# Reading a nanobody's interface with ComG operon protein 7

The target sequence, from ComG operon protein 7 of Bacillaceae: MPTLFFLLLLTLYLLWQVDYYHREQAYLHNQKNLMHLENLLHIGVQKAVTNHEHDFFIRLPIGDVLGERLEDSEGTYKLKATLRNGKERVATFTVSPSGEMLHYKEGD

The starting nanobody: QLQLVESGGGLVQAGGSMRLSCAASGTISDYLVGWHRQAPGKQRELVAKIYDDVTLYNDSVKGRFTISRDNTKNTVYLQMNSLKVEDTAVYYCAARLLEDGGPTYWGQGTQVTVSS

Backbone model:
Amino acid sequence: MPTLFFLLLLTLYLLWQVDYYHREQAYLHNQKNLMHLENLLHIGVQKAVTNHEHDFFIRLPIGDVLGERLEDSEGTYKLKATLRNGKERVATFTVSPSGEMLHYKEGD
Amino acid sequence: QLQLVESGGGLVQAGGSMRLSCAASGTISDYLVGWHRQAPGKQRELVAKIYDDVTLYNDSVKGRFTISRDNTKNTVYLQMNSLKVEDTAVYYCAARLLEDGGPTYWGQGTQVTVSS
């Protein structure tokens, strides 16, 4: 009876450890995706600051950046970063006449 | 020099659907192609942009409009669903090669009128 009890506890402990490991791996994978999306958006911001065209597209091994300057007098851009796995993130920002980035906001 | 011709515009009831077509005089597979619109008294604004299989939409049309292209017909489409009165505008097709300083080619525009 005591031996059966300790085997049950060990089994529950091991099941808990496996579940914890899987949750931690999913978290790390999500953080990697977020980091890559942020890196793509940063590249898009740099392109918008140096490029006077209304639109651009950048294809990189980790993903793509598509950018468009919105038709207003403030120099506002909308970017979309897309990873190879289909995860995506949108950002909006304004470039001042002096070339400074203002009002950066991620998300829909 | 690339020429673009829009078609498919007209009058439609609010809540209805319409598909615009932009026929190009040449191969558009390497072009950044988009739809823009200009309502009376307003600045021209982006509606949707496409390159390869990557799309970008104005927030006001996301979920309602779909841009697509058929490279074998050198044509880009804008499927407009759940149309609203505020979608009333002249819709323009635009295309540009991805290179610095490259020209943007514009179509003549097609009128879309959404009645309530």
């Amino acid at each position: 009876m005591p031996t059966l009890f300790f085997l049950l506890l060990l089994t529950l402990y091991l099941l808990w450890q496996v579940d914890y490991y899987h949750r931690e791996q999913a978290y790390l994978h999500n953080q990697k995706n977020l980091m890559h999306l942020e890196n793509l958006l940063h590249i898009g911001v740099q392109k918008a600051v140096t490029n006077h065209e209304h639109d651009f597209f950048i294809r990189l091994p980790i993903g793509d950046v598509l950018g468009e300057r919105l038709e207003d007098s403030e120099g506002t851009y909308k970017l979309k970063a897309t990873l190879r796995n289909g995860k995506e993130r949108v950002a909006t920002f304004t470039v001042s006449p002096s070339g400074e980035m203002l009002h950066y906001k991620e998300g829909d | 020099q690339l020429q673009l011709v829009e078609s498919g515009g007209g009058l439609v009831q609010a809540g209805g659907s319409m598909r615009l077509s932009c026929a190009a005089s040449g191969t558009i597979s390497d072009y950044l192609v988009g739809w823009h619109r200009q309502a009376p008294g307003k600045q021209r604004e982006l509606v949707a942009k496409i390159y390869d299989d990557v799309t970008l939409y104005n927030d006001s049309v996301k979920g309602r409009f779909t841009i697509s292209r058929d490279n074998t017909k050198n044509t880009v489409y804008l499927q407009m669903n759940s149309l609203k009165v505020e979608d009333t505008a002249v819709y323009y097709c635009a295309a540009r090669l991805l290179e610095d300083g490259g020209p943007t080619y514009w179509g003549q525009g097609t009128q879309v009128t959404v009645s309530s």

The site lies mostly on the target's strands, where hydrophobic Phe56, Phe57 and Leu66 sit among acidic Asp55 and Glu68 and basic Arg59, Lys78 and Lys80. An adjoining loop carries Glu53 and His54. The nanobody meets this surface with its framework and its three binding loops, CDR1 to CDR3.

Numbering is sequential along each chain and follows no antibody scheme. All structures and binding effects described here are computed predictions, and none has been measured. Each step mutates the running best, initially the starting nanobody.

## Step 1: K49N and T55W

What happens when CDR2's Lys49 becomes asparagine and Thr55 becomes tryptophan?

Prediction: The pair is predicted to impair binding and is set aside. Lys49 forms salt bridges with target Asp55 and Glu68, while Thr55 has a backbone hydrogen bond with target Lys80. The variant cannot be placed reliably, and either lost charge or added bulk could be responsible.

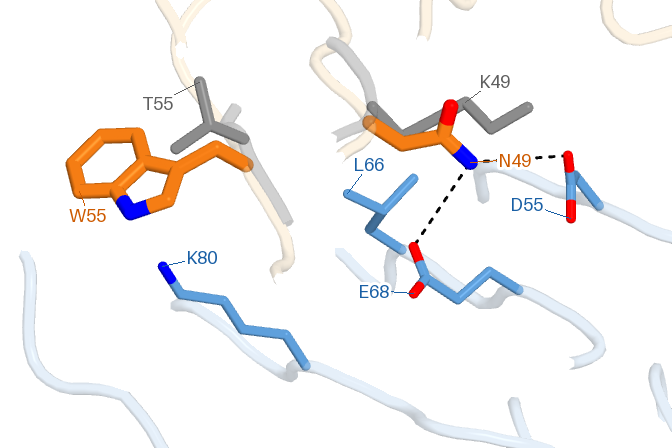
K49N and T55W beside target Asp55, Leu66, Glu68 and Lys80, with old side chains gray, new ones orange and target residues blue. Here and below, any dashes link polar atoms that lie close in one sampled model; the discussion ignores those that don't recur across predictions.

## Step 2: L32M

How does methionine compare with leucine at CDR1 position 32?

Prediction: A weaker binder is expected, so leucine stays. Leu32 rests against target Asp55 and Phe56. Methionine's placement is uncertain, but its flexible, unbranched chain may fill that space less snugly.

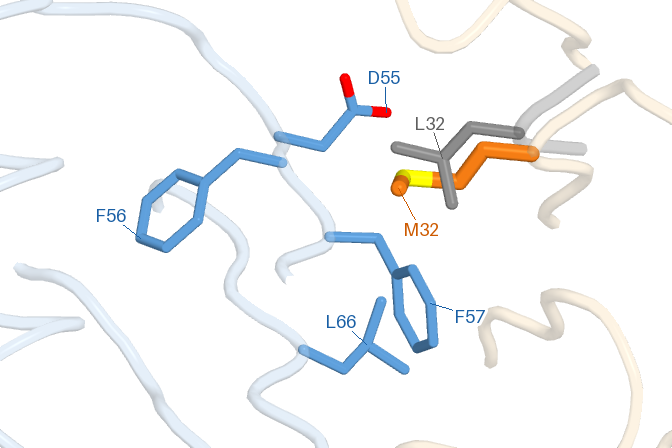
L32M with target Asp55, Phe56, Phe57 and Leu66.

## Step 3: L56G and G101I

What if CDR2's Leu56 becomes glycine while CDR3's Gly101 becomes isoleucine?

Prediction: Together they are predicted to impair binding greatly, and neither is kept. Leu56 lies against target Leu66 and Lys78, whereas Gly101 only grazes target Glu53. No dependable model of the complex emerges, leaving lost hydrophobic contact and a crowded CDR3 as possible causes.

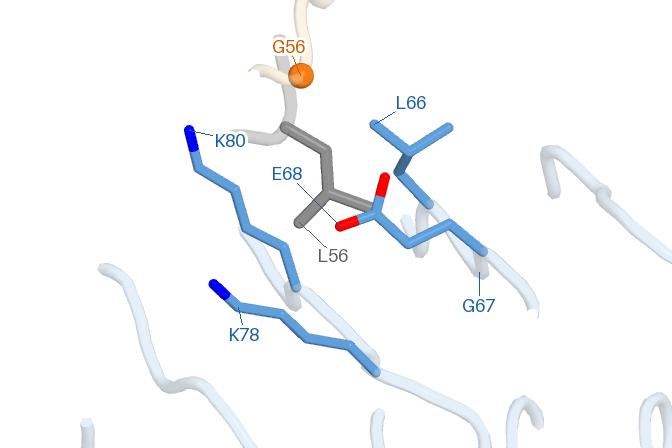
L56G with target Leu66, Glu68, Lys78 and Lys80.

## Step 4: K49Y and L56G

How does the same glycine fare alongside tyrosine at CDR2 position 49?

Prediction: This variant is expected to be a much weaker binder and is dropped. Its arrangement is unresolved, but tyrosine cannot reproduce Lys49's salt bridges, and glycine has no side chain to cover target Leu66. Steps 3 and 4 both cast suspicion on L56G without isolating it.

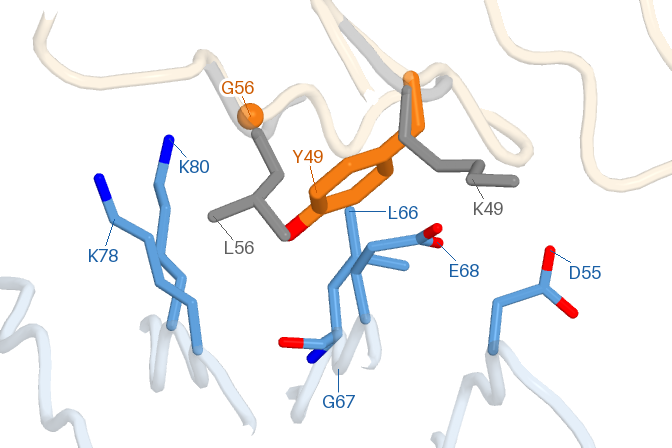
K49Y and L56G laid onto the earlier design's pose, near target Asp55, Leu66, Glu68 and Lys78.

## Step 5: L98K

What follows from replacing CDR3's Leu98 with lysine?

Prediction: L98K is predicted to improve binding and joins the running best. Both side chains lie against target Phe57. Elsewhere, framework Arg44 gains contact with target Glu71, and binder Arg96 loses its packing against target Glu53. Lysine's hydrocarbon stem may stand in for leucine while its charge suits the site's acidic residues, although it forms no salt bridge.

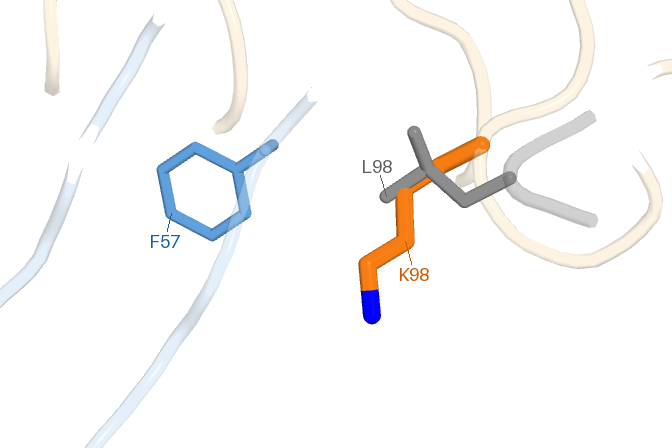
L98K beside target Phe57.

## Step 6: V54L

What does an extra carbon do at CDR2's Val54?

Prediction: Leucine is predicted to impair binding severely, so valine remains. Val54 nestles against target Phe57, Asp64 and Leu66. The variant has no trustworthy placement, but a space too tight for leucine's longer shape would explain the result.

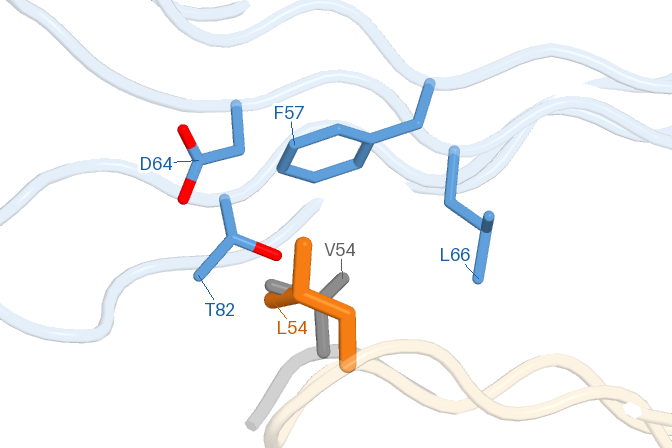
V54L with target Phe57, Asp64, Leu66 and Thr82.

## Step 7: D100P and G102S

What if CDR3 takes proline for Asp100 and serine for Gly102?

Prediction: The result is expected to be a stronger binder, and both mutations carry forward. Neither old residue contacts the target steadily, while both new ones brush its Glu53. That glutamate also gains a backbone hydrogen bond with binder Gly101 and renewed packing with binder Arg96, though binder Lys98 eases away from target Phe57. Removing a negative charge or stiffening the loop may help, but the mutations' effects cannot be separated.

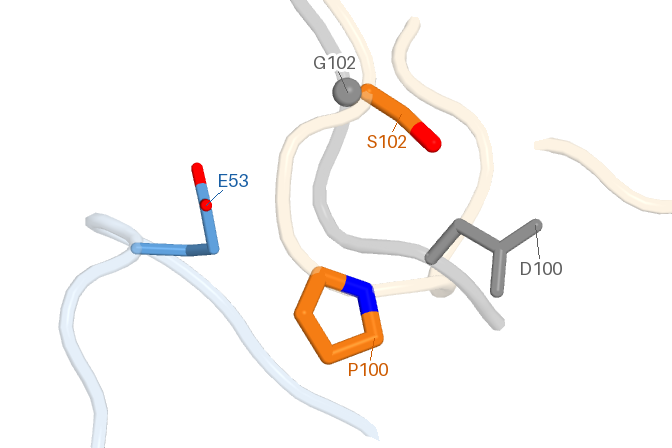
D100P and G102S beside target Glu53.

## Step 8: R96K and T104G

How does CDR3 respond to lysine at 96 and glycine at 104?

Prediction: A far weaker binder is expected, and the running best stands. Arg96 lies against target Glu53 and holds target Asp55 by a salt bridge and a hydrogen bond to its backbone. Lys96 makes only a salt bridge to Glu53, and Gly104 loses threonine's light touch on target His54. Releasing Asp55 is a plausible cause, though R96K is not tested alone.

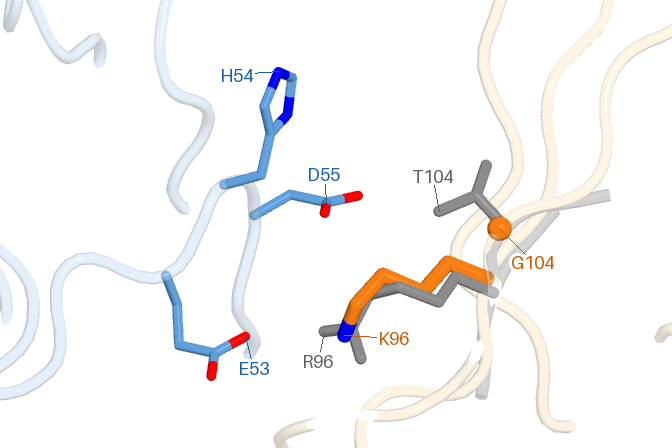
R96K and T104G with target Glu53, His54 and Asp55.

## Step 9: Y51V

What comes of exchanging CDR2's Tyr51 for valine?

Prediction: The exchange is predicted to impair binding and is not retained. Tyr51 leans on target Phe57, and valine reaches both Phe57 and Leu66. Other contacts appear, including binder Leu56 with target Lys80, but framework His36 and Leu46 lose hydrogen bonds to target Glu71. The gains may not repay the loss of those bonds and of aromatic packing.

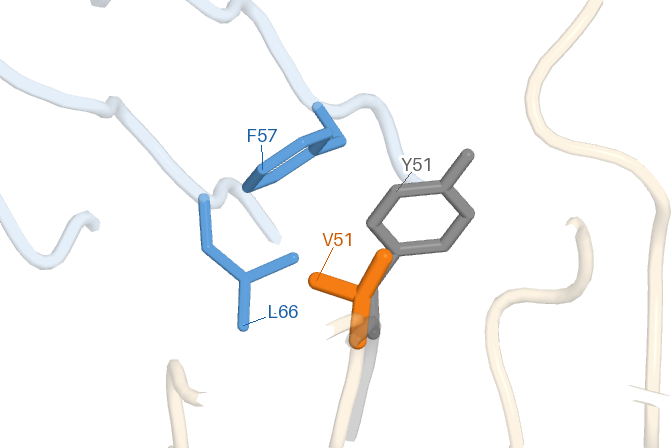
Y51V with target Phe57 and Leu66.

## Step 10: K49R

How does arginine compare with lysine at CDR2 position 49?

Prediction: Arginine is expected to give a much weaker binder, so lysine stays. Lys49 touches target Leu66 while pairing with Asp55 and Glu68. The variant keeps the charge yet finds no reliable fit, which suggests that the size and shape of the charged tip also matter.

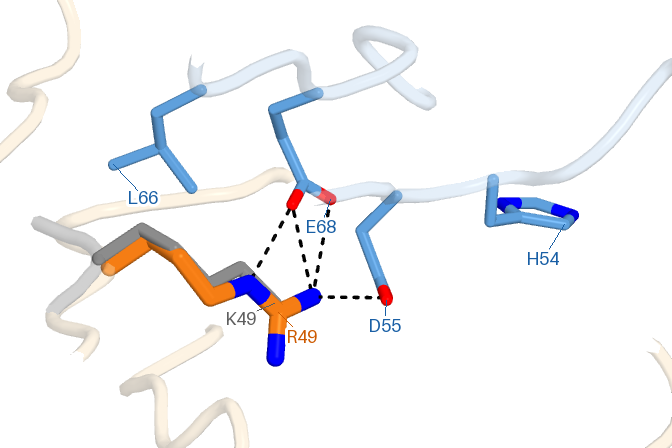
K49R with target His54, Asp55, Leu66 and Glu68.

## Step 11: P100R

What happens when CDR3's Pro100 becomes arginine?

Prediction: This mutation is predicted to improve binding and enters the running best. Arginine, like proline, only skims target Glu53, so the contacts do not explain the gain. Longer-range attraction to that acidic region is one possibility.

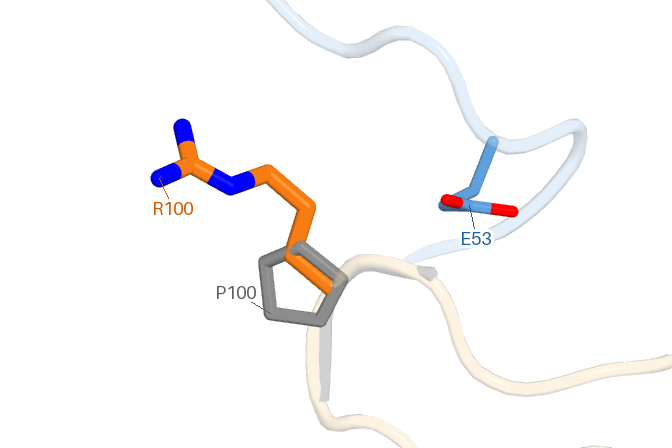
P100R beside target Glu53.

## Step 12: L32G

What does glycine do in place of CDR1's Leu32?

Prediction: It is predicted to impair binding sharply and is discarded. Leucine's contacts with target Asp55 and Phe56 vanish. Binder Asp53 gains a salt bridge to target Arg59, and binder Arg100 settles against target Glu53, but that glutamate loses its Arg96 packing and Gly101 hydrogen bond. Leucine may therefore both fill space and help seat CDR3.

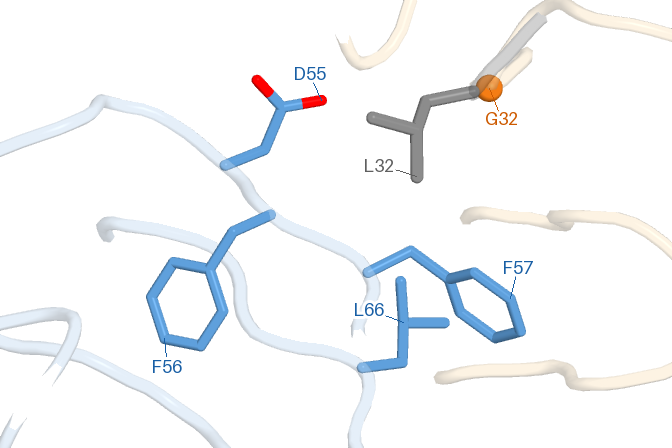
L32G with target Asp55, Phe56, Phe57 and Leu66.

## Step 13: T55W and T104S

What if tryptophan at CDR2 position 55 comes with serine at CDR3 position 104?

Prediction: The combination is expected to be a far weaker binder, and both threonines remain. Thr55 now hydrogen-bonds with target Lys80 through backbone and side chain, while Thr104 lightly meets target His54. The new geometry is uncertain. Tryptophan's bulk is suspect, as in step 1, but neither step isolates it.

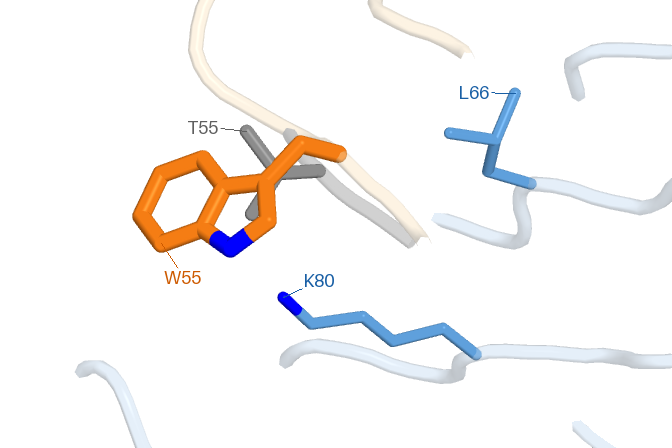
T55W with target Leu66 and Lys80.

## Step 14: K49M

How does methionine fare in place of CDR2's Lys49?

Prediction: K49M is predicted to impair binding greatly and is left behind. Lys49 lies along target Asp55, Leu66 and Glu68, forming salt bridges with the acids. Methionine has a similar shape but yields no convincing complex, pointing to a need for the charged tip.

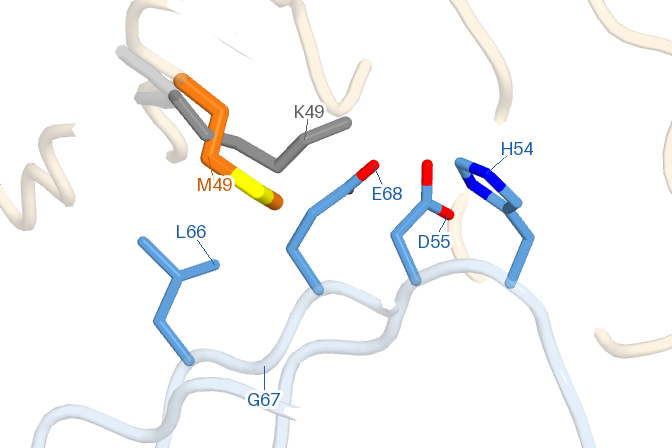
K49M with target Asp55, Leu66 and Glu68.

## Step 15: R96Y

What follows when CDR3's Arg96 becomes tyrosine?

Prediction: A much weaker binder is expected, so arginine is retained. Arg96 now forms salt bridges with target Glu53 and Asp55 and still bonds to Asp55's backbone. Tyrosine's contacts cannot be assigned, but a neutral ring probably cannot sustain that network.

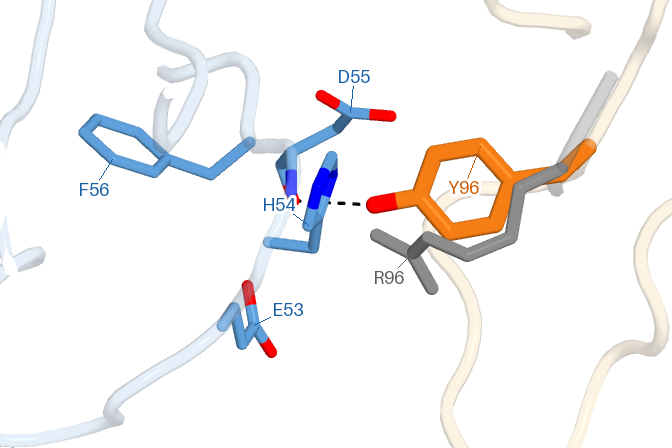
R96Y with target Glu53, His54, Asp55 and Phe56.

## Step 16: K98L

What happens if CDR3 position 98 returns to leucine?

Prediction: The reversal is predicted to impair binding severely, and lysine stays. Lys98 has only a glancing contact with target Phe57 and the variant lacks a reliable placement, so contacts do not explain the size of the effect. The direction agrees with step 5, and the altered loop may now depend more on lysine.

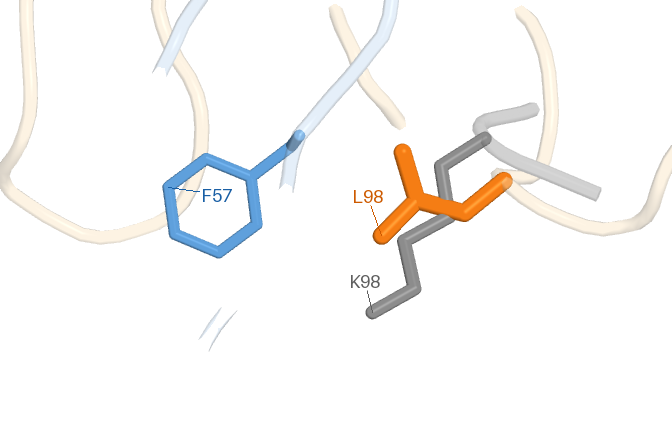
K98L beside target Phe57.

## Step 17: L56V

What does one carbon fewer do at CDR2's Leu56?

Prediction: Valine is expected to make a far weaker binder and is not adopted. Leu56 spans target Leu66 and Lys78. How the variant sits is unclear, but valine may be too short to reach both.

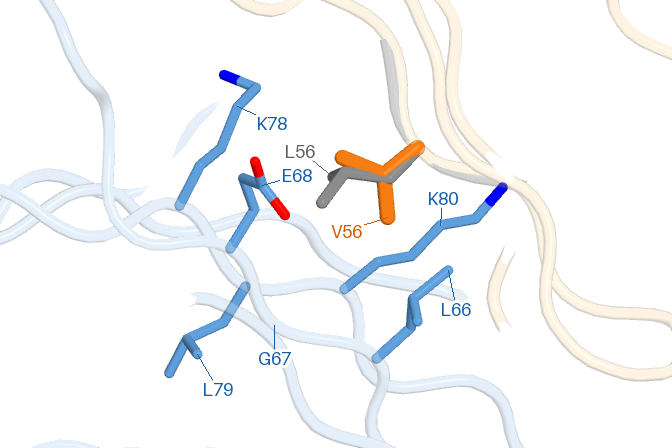
L56V laid onto the earlier design's pose, near target Leu66, Glu68, Lys78 and Lys80.

## The resulting design

The overall best is the design from step 11: QLQLVESGGGLVQAGGSMRLSCAASGTISDYLVGWHRQAPGKQRELVAKIYDDVTLYNDSVKGRFTISRDNTKNTVYLQMNSLKVEDTAVYYCAARLKERGSPTYWGQGTQVTVSS

It differs from the start by L98K, D100R and G102S, all in CDR3, and is expected to be a much stronger binder. Its interface is modelled with confidence and includes framework contacts with target Leu70, Glu71 and Asp72.

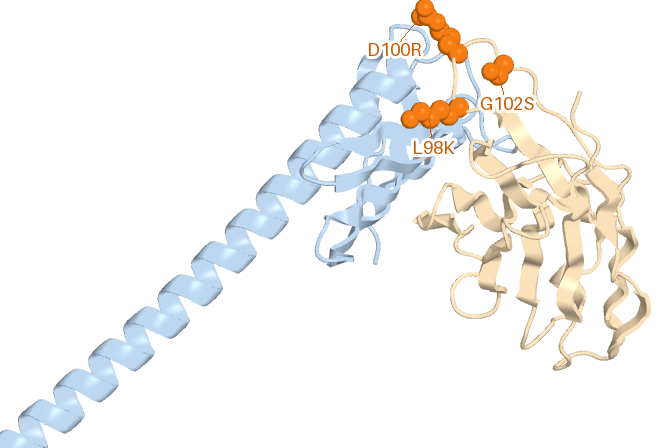
The whole final complex, with the target pale blue, the binder pale orange and side chains that differ from the start as orange spheres.

## What this target wants from a binder

The predictions favor particular positive side chains facing the target's acids: lysine at binder position 49 for Asp55 and Glu68, and arginine at 96 for Glu53 and Asp55. They also favor closely fitted hydrophobic residues, with Leu32 against target Phe56, aromatic Tyr51 against Phe57, compact Val54 against Phe57 and Leu66, and Leu56 across Leu66 and Lys78. Small, polar Thr55 supplies hydrogen bonding to target Lys80.

The predicted gains lie at the edge of the interface, in a more positive CDR3 carrying Lys98 and Arg100. Ser102 accompanies them, though its own contribution is unknown.

The predictions discourage neutralizing positions 49, 96 or 98, shrinking the interface leucines and, less certainly, adding bulk at 55. They also warn against assuming that similar residues are interchangeable here, since L32M, K49R, V54L and L56V each preserve the side chain's general chemistry and each is predicted to impair binding.